Student: The target is a MarR family transcriptional regulator from Deinococcus. Its sequence is: MTHTVPPPTELRQEVDRFLRGMWRFNRMLGRQLAPLLEERHGINPRMYHVLRSIQNGDHYPKVLADHLKIPTTLMSRHLDGLSKAGLIERQIDGQDSRRTRLSLTERGEQVVRETDETLHELVSGQLARLDPQVLGGLLAALDALTDERGPE

The starting design, a 70-residue minibinder, is: DDEMEKAFKKFEKALKKTDDLEEQDALFDEFLEDVYKAAADDNDDDDDDGSAISFIIKEIYYLFFFFPSR

Backbone model:
Amino acid sequence: MTHTVPPPTELRQEVDRFLRGMWRFNRMLGRQLAPLLEERHGINPRMYHVLRSIQNGDHYPKVLADHLKIPTTLMSRHLDGLSKAGLIERQIDGQDSRRTRLSLTERGEQVVRETDETLHELVSGQLARLDPQVLGGLLAALDALTDERGPE
Amino acid sequence: DDEMEKAFKKFEKALKKTDDLEEQDALFDEFLEDVYKAAADDNDDDDDDGSAISFIIKEIYYLFFFFPSR
Repeated sequence: MTHTVPPPTELRQEVDRFLRGMWRFNRMLGRQLAPLLEERHGINPRMYHVLRSIQNGDHYPKVLADHLKIPTTLMSRHLDGLSKAGLIERQIDGQDSRRTRLSLTERGEQVVRETDETLHELVSGQLARLDPQVLGGLLAALDALTDERGPE
Repeated sequence: DDEMEKAFKKFEKALKKTDDLEEQDALFDEFLEDVYKAAADDNDDDDDDGSAISFIIKEIYYLFFFFPSR
């Protein structure tokens, strides 16, 4: 049973508004972050995403390219740039000597940490725009929506 | 599924062509509808709306890293 999508119900409209809000908030944060990353670390958000993914356990270029949805040629350029900047290193894989394994250098770990701090500052600045009652309501709503303990 | 990924790739490609925030919001609305259509065509899933919403949230996360231009 497939037809043109009917107009959304009121509940679906609320869900769509929520999703659009998430999209707009993340777009705003990304647009604020990009110039700071360039200024402070000489990288773009995609290069930061690569560093985060390596830190989180994606140690091979093909896995990174697939996970981050980046063509392998572009991934190779990002990895070369990060290596030349001293943020990552390559070494022969102890698990499979036919592959090289990626890891962050001490400087690369520092860049991720400082970027995480920058994101914290950006989010804090946005939250500071809200009246305290509105902020309290937002946080309480998020707590309620994310409580995974279930009923007691 | 492949249809949801096609919707995302179409959206991602269109986003790269504009910096106008209103156009980007309209493209996001089109993306939502495309994903909902893909989910509606797959009636064997136990949680069709949840699959669409989960996919949308995941892709919003990855788009965070595409801004700014290029």

What is the site like?

Tutor: It is mostly helical. The target's Leu19, Met22 and Trp23 form a hydrophobic patch bordered by Arg20, Arg24 and Arg27, and the site extends past Asn26 and Leu29 to His49 and the loop residue Lys69. Every structure and outcome here comes from a computer prediction, with nothing measured in an experiment.

Student: What happens with E5D+K16R+F28V+I56W?

Tutor: In binder helix 1, Glu5 forms a salt bridge with target Lys69, while Lys16 has no steady partner. Phe28 in helix 2 rests against target Leu19, Arg20 and Trp23, and Ile56 in helix 3 also meets Leu19. The mutant is predicted to bind far worse, so the start remains the working design. No reliable placement emerges. Shrinking one side chain and enlarging another may spoil the fit around Leu19, but no single change can be blamed.

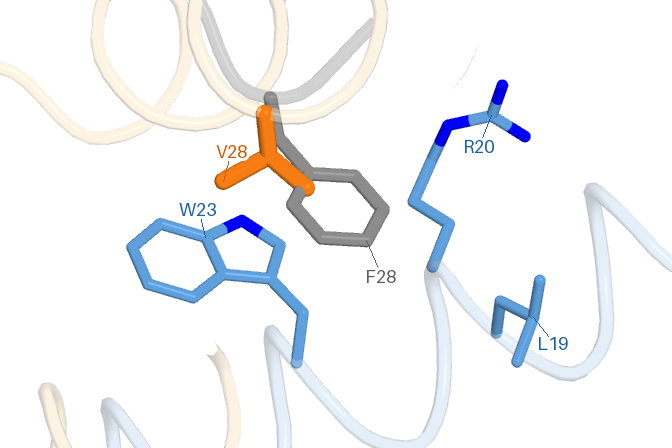
F28V is overlaid on the earlier pose beside target Leu19, Arg20 and Trp23, with the old side chain gray, the new one orange and target residues blue. The close-ups each come from a single predicted structure, whose polar contacts are dashed; the discussion ignores those that don't recur across predictions.

Student: And F8W+L21I+D41G+I53Q?

Tutor: Binder Phe8 and Asp41 make no lasting target contact. Leu21 in helix 2 lies against target Arg27 and Arg31, and Ile53 in helix 3 touches target Val15. This combination is computed to be strongly unfavorable and is dropped. The binder shifts, its Ile21 loses Arg31, and its Asp25 and Leu63 lose contacts with target Trp23. Gln53 still reaches Val15, though a polar amide probably suits that neighbor less.

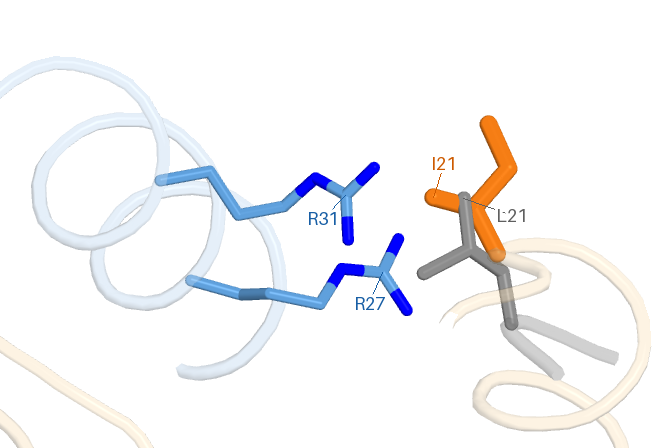
L21I is shown with target Arg27 and Arg31.

Student: What about F64L alone?

Tutor: Phe64, in binder helix 3, touches target Asn26, Leu29, Gly30, Leu33 and Leu119. The mutant is predicted to bind better and becomes the working design. Leu64 keeps only Asn26 and Leu29, but binder Phe66 gains target His49 and Ile70. A smaller hydrophobic side chain may let the neighboring loop settle closer.

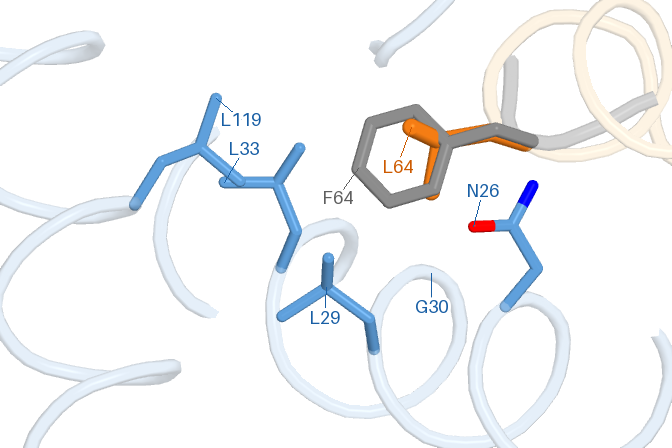
F64L is shown among target Asn26, Leu29, Gly30, Leu33 and Leu119.

Student: What if L64N replaces that leucine beside target Asn26 and Leu29?

Tutor: That gives a much poorer predicted binder, so leucine stays. Asn64 touches only Asn26, and the binder loses hydrogen bonds from Asp25 to target Trp23 and from the Ile60 backbone to Asn26. A short polar side chain probably fits this partly hydrophobic spot badly.

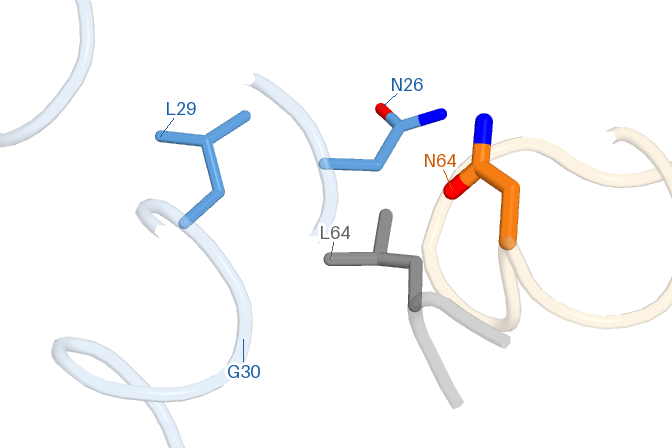
L64N appears beside target Asn26, Leu29 and Gly30.

Student: How does L21N fare?

Tutor: Binder Leu21 leans on target Arg27 and Arg31, with a backbone hydrogen bond to Arg27. The change is computed to be unfavorable and is not kept. Asn21 still touches Arg27 and now hydrogen-bonds to Arg31, but binder Phe66 loses target His49 and Ile70. New hydrogen bonds, here and elsewhere, apparently fail to repay the lost nonpolar contact.

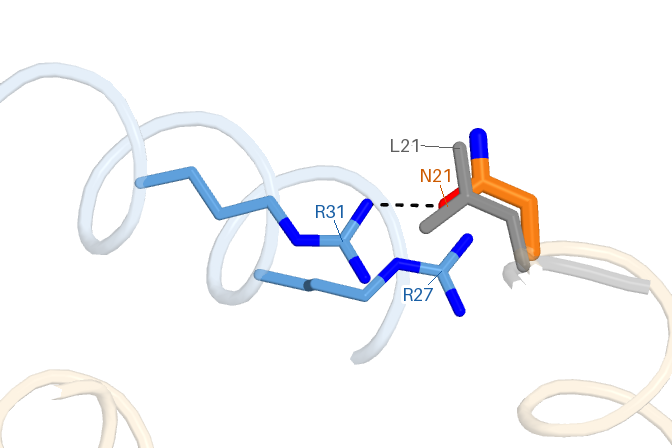
L21N is drawn with target Arg27 and Arg31.

Student: What does D49Y+Y61N+F66N+F67M do?

Tutor: In binder helix 3, Asp49 grazes target Arg12 and Tyr61 touches target His49. In the following loop, Phe66 meets target Arg46, His49, Leu68 and Ile70, while Phe67 meets target Trp23 and Arg27 and makes a backbone hydrogen bond to Arg46. This mutant is a better predicted binder, and all four changes enter the working design.

Tyr49 has no steady contact, Asn61 hydrogen-bonds to target Asn26, Asn66 hydrogen-bonds to Arg46 and His49, and Met67 lies against Trp23. Binder Tyr62 also gains a hydrogen bond to the target's Leu68 backbone. Small amides may suit these polar partners better than rings do, though the credit belongs to the set.

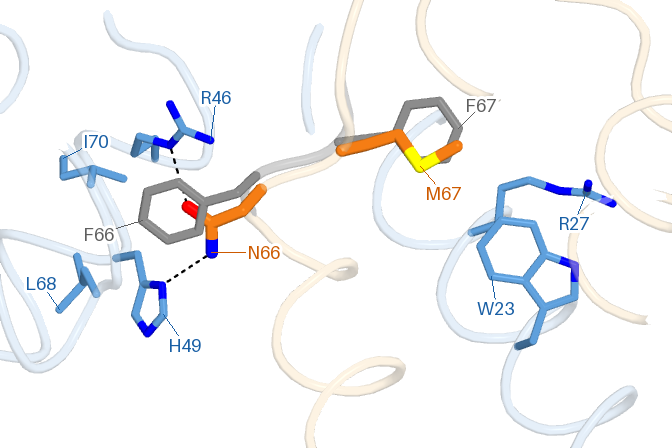
F66N and F67M are shown with target Trp23, Arg27, Arg46, His49, Leu68 and Ile70.

Student: Binder Leu64 still touches target Asn26 and Leu29. What about L64K?

Tutor: Predicted binding is about the same, and leucine is retained. Lys64 touches only Asn26, so the Leu29 contact seems dispensable. Unlike asparagine, lysine has a long hydrocarbon stem that may stand in for leucine.

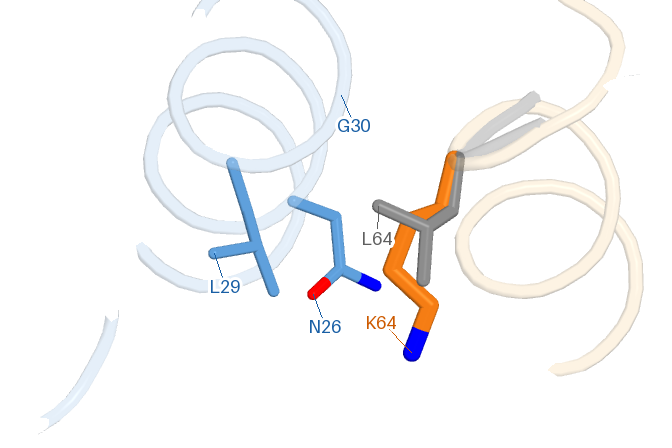
L64K appears with target Asn26, Leu29 and Gly30.

Student: And I57M?

Tutor: Ile57, in binder helix 3, sits against target Leu19 and Met22. The change is computed to be roughly neutral and is not adopted. Methionine reaches the same residues, suggesting that either hydrophobic shape serves.

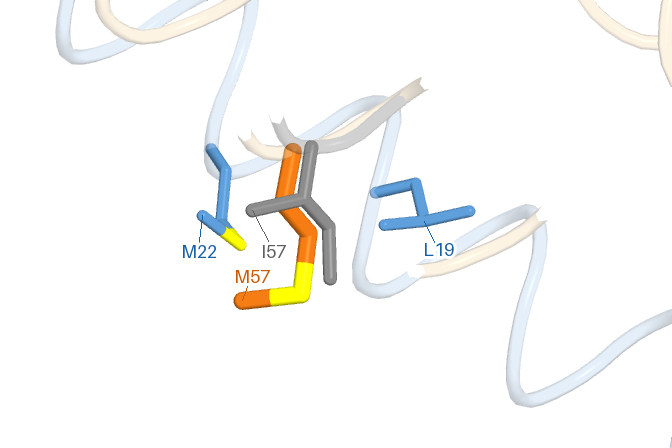
I57M is shown beside target Leu19 and Met22.

Student: What comes of F65L?

Tutor: Phe65, ending binder helix 3, nestles among target Leu33, Pro45, Tyr48, His49 and Leu119, and its backbone hydrogen-bonds to that of target Arg46. The mutant is predicted to bind much worse, so phenylalanine stays. Leu65 retains only His49, and binder Asp25 loses target Arg20 and Trp23. Leucine is probably too small to fill the space the ring occupies.

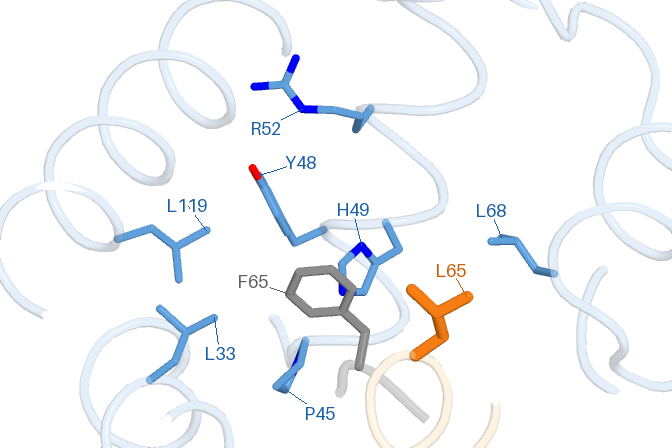
F65L is drawn among target Leu33, Pro45, Tyr48, His49 and Leu119.

Student: How about L15I+E59D+L64I+M67W?

Tutor: Binder Leu15, in helix 1, and Met67 both touch target Trp23. Glu59 in helix 3 pairs with target Lys69, and Leu64 meets target Asn26 and Leu29. The result is a poorer predicted binder and is set aside. Ile15 only grazes Trp23, Asp59 loses the salt bridge and Ile64 loses Leu29, although Trp67 touches both Trp23 and target Arg27. Reduced reach at several positions may outweigh that gain.

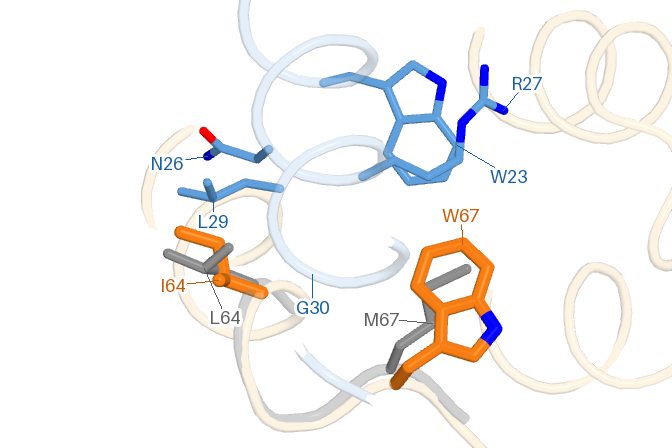
L64I and M67W appear with target Trp23, Asn26, Arg27, Leu29 and Gly30.

Student: And L32I+Y36H+L64A+M67R?

Tutor: In binder helix 2, Leu32 and Tyr36 touch target Asp16, with Tyr36 also hydrogen-bonding to it and meeting target Arg12. Binder Leu64 and Met67 have the partners just described. These changes are computed to be very unfavorable, and none is kept. His36 preserves the hydrogen bond, but Ile32 hardly reaches Asp16 and Ala64 loses target Leu29. Arg67 leaves target Trp23 for Gly30 and Arg31, so repulsion between the arginines may compound the thinner packing.

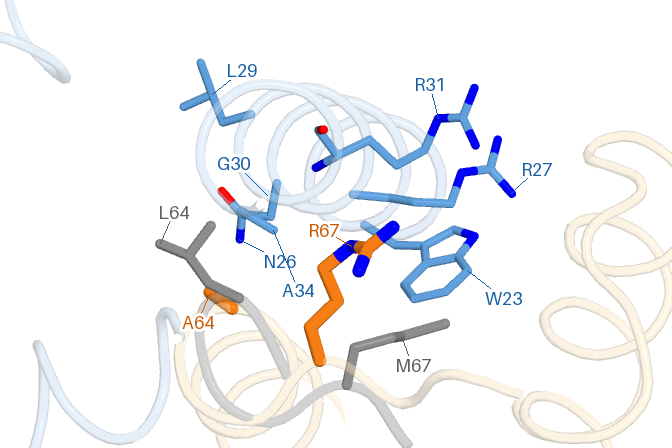
M67R and L64A are shown with target Trp23, Asn26, Leu29, Gly30 and Arg31.

Student: What does L15N do, given that binder Leu15 touches target Trp23?

Tutor: The mutant is predicted to bind far worse, so Leu15 remains. Asn15 scarcely reaches the ring, and although binder Gln24 now touches it, binder Asp25 loses its bonds to target Trp23 and Arg20. Leucine likely gives the tryptophan a nonpolar cover that depends on shape too, since isoleucine also falls short of it.

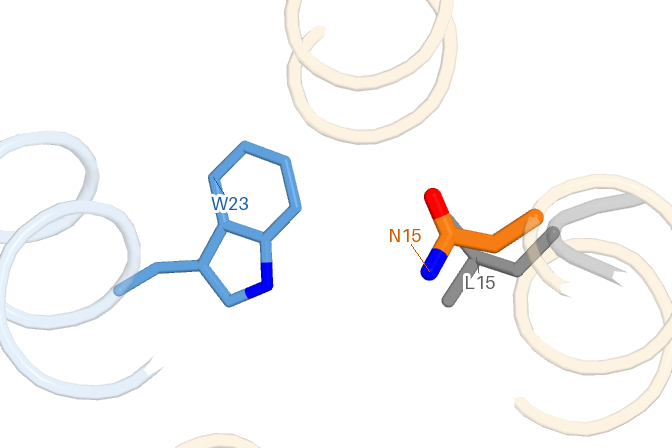
L15N is drawn beside target Trp23.

Student: What happens with Y62A?

Tutor: Tyr62, in binder helix 3, lies along target Leu68 and Lys69 and hydrogen-bonds to the Leu68 backbone. The change is computed to be highly unfavorable and is discarded. Ala62 has no stable contact, and the salt bridge from binder Glu59 to Lys69 disappears too. The tyrosine probably anchors this side of the interface.

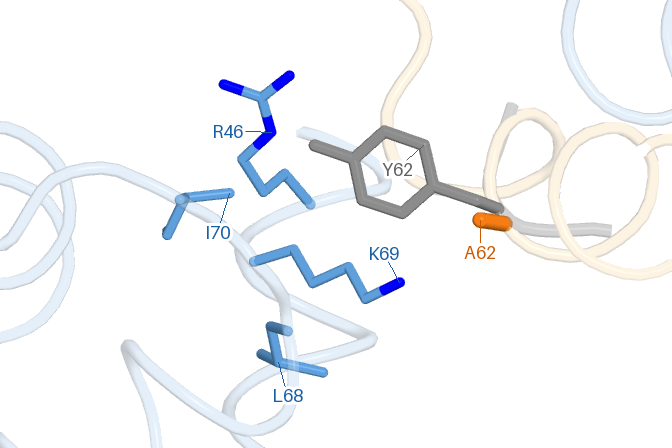
Y62A is shown with target Arg46, Leu68, Lys69 and Ile70.

Student: And L32Y+E59P+I60A+F65Q?

Tutor: Binder Leu32 touches target Asp16, and Glu59 pairs with target Lys69. Ile60 in helix 3 spans target Leu19, Met22, Trp23 and Asn26, while Phe65 occupies the pocket by target Tyr48. This is a far poorer predicted binder, leaving the working design unchanged. There is no trustworthy pose from which to read contacts. Proline may disrupt helix 3 while alanine and glutamine remove hydrophobic surface, but their effects cannot be separated.

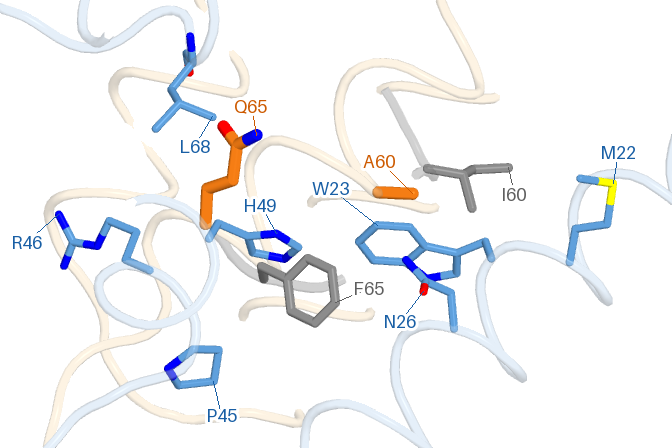
F65Q and I60A appear with target Met22, Trp23, Asn26, Pro45, Arg46 and His49.

Student: Binder Tyr36 touches target Arg12 and hydrogen-bonds to target Asp16. What about Y36K?

Tutor: The mutant is predicted to bind about equally well, and tyrosine stays. Lys36 gives up Arg12 but forms a salt bridge with Asp16, which plausibly makes an even trade.

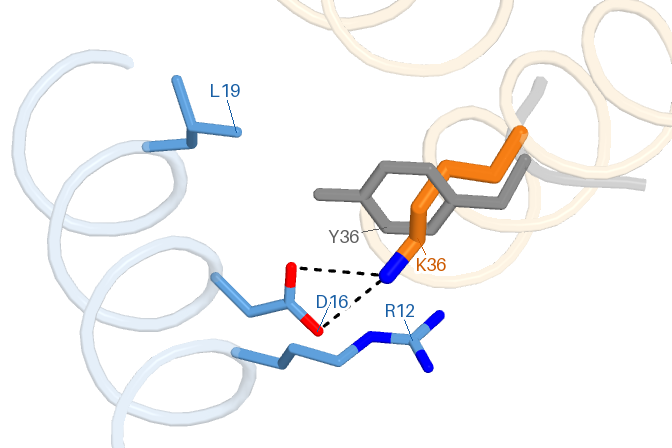
Y36K is drawn with target Arg12, Asp16 and Leu19.

Student: And L64M, at the leucine touching target Asn26 and Leu29?

Tutor: It makes little computed difference, so Leu64 is retained. Met64 keeps both partners, as might be expected of a flexible hydrophobic residue of similar size.

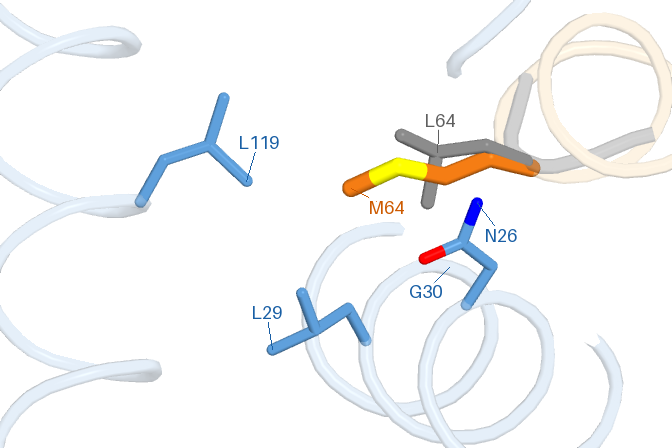
L64M is shown among target Asn26, Leu29, Gly30 and Leu119.

Student: How does L21Y+I53Y+L63Q+L64V fare?

Tutor: Binder Leu21 meets target Arg27 and Arg31. In helix 3, Ile53 now just brushes target Val15 and Leu19, Leu63 touches target Trp23, and Leu64 meets target Asn26 and Leu29. The mutant is predicted to bind much worse and is dropped. Tyr21 hydrogen-bonds to Arg31 and Tyr53 contacts Val15, but Gln63 nearly loses Trp23, Val64 loses Leu29, and binder Asp25 lets go of target Arg20 and Trp23. A looser fit around the tryptophan may contribute.

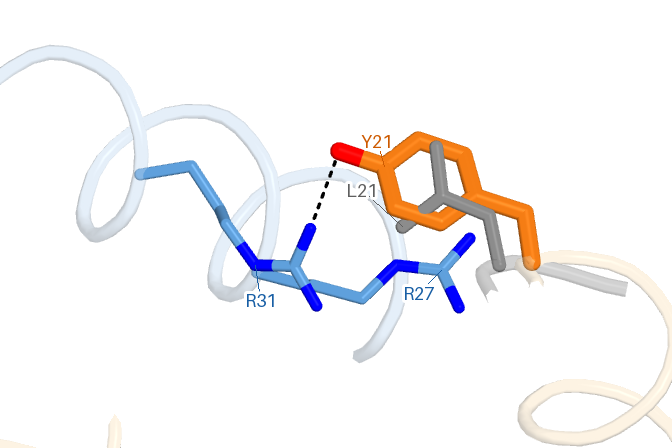
L21Y appears beside target Arg27 and Arg31.

Student: Which design is best overall?

Tutor: The one carrying D49Y+Y61N+F64L+F66N+F67M, a far better predicted binder than the start, with a confidently modelled interface. Its sequence is: DDEMEKAFKKFEKALKKTDDLEEQDALFDEFLEDVYKAAADDNDDDDDYGSAISFIIKEINYLLFNMPSR

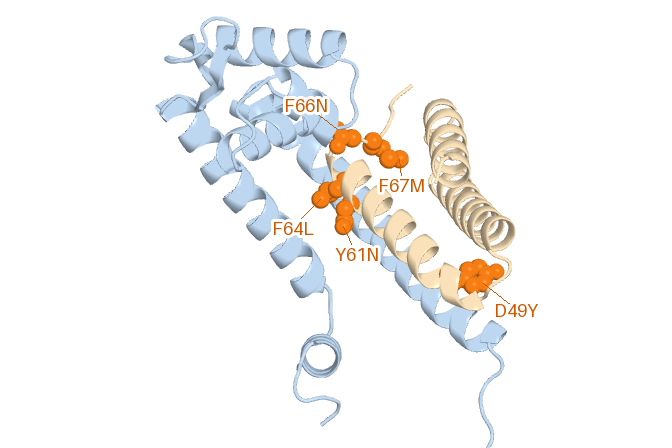
The whole final complex shows the target in pale blue and the binder in pale orange, with side chains that differ from the start as orange spheres.

Student: What does this target want from a binder?

Tutor: The predictions favor hydrophobic cover over the target's Leu19, Met22 and Trp23, supplied by binder residues including Leu15, Phe28, Ile60 and Leu63, though of these only Leu15 is changed in isolation. They also favor aromatic anchors at binder Tyr62 and Phe65, and leucine over asparagine at position 21. Around that core, binder Asp25 and Glu59 pair with basic target residues, while Asn61 and Asn66, favored as part of a set, supply hydrogen bonds.

Binder position 64 does best with leucine or a flexible chain such as methionine or lysine. Position 57 tolerates methionine, and position 36 lysine. The predictions argue against phenylalanine at 64, short polar residues at 15 or 64, shrinking the aromatic anchors and, more tentatively, placing positive charge beside the target's Arg31.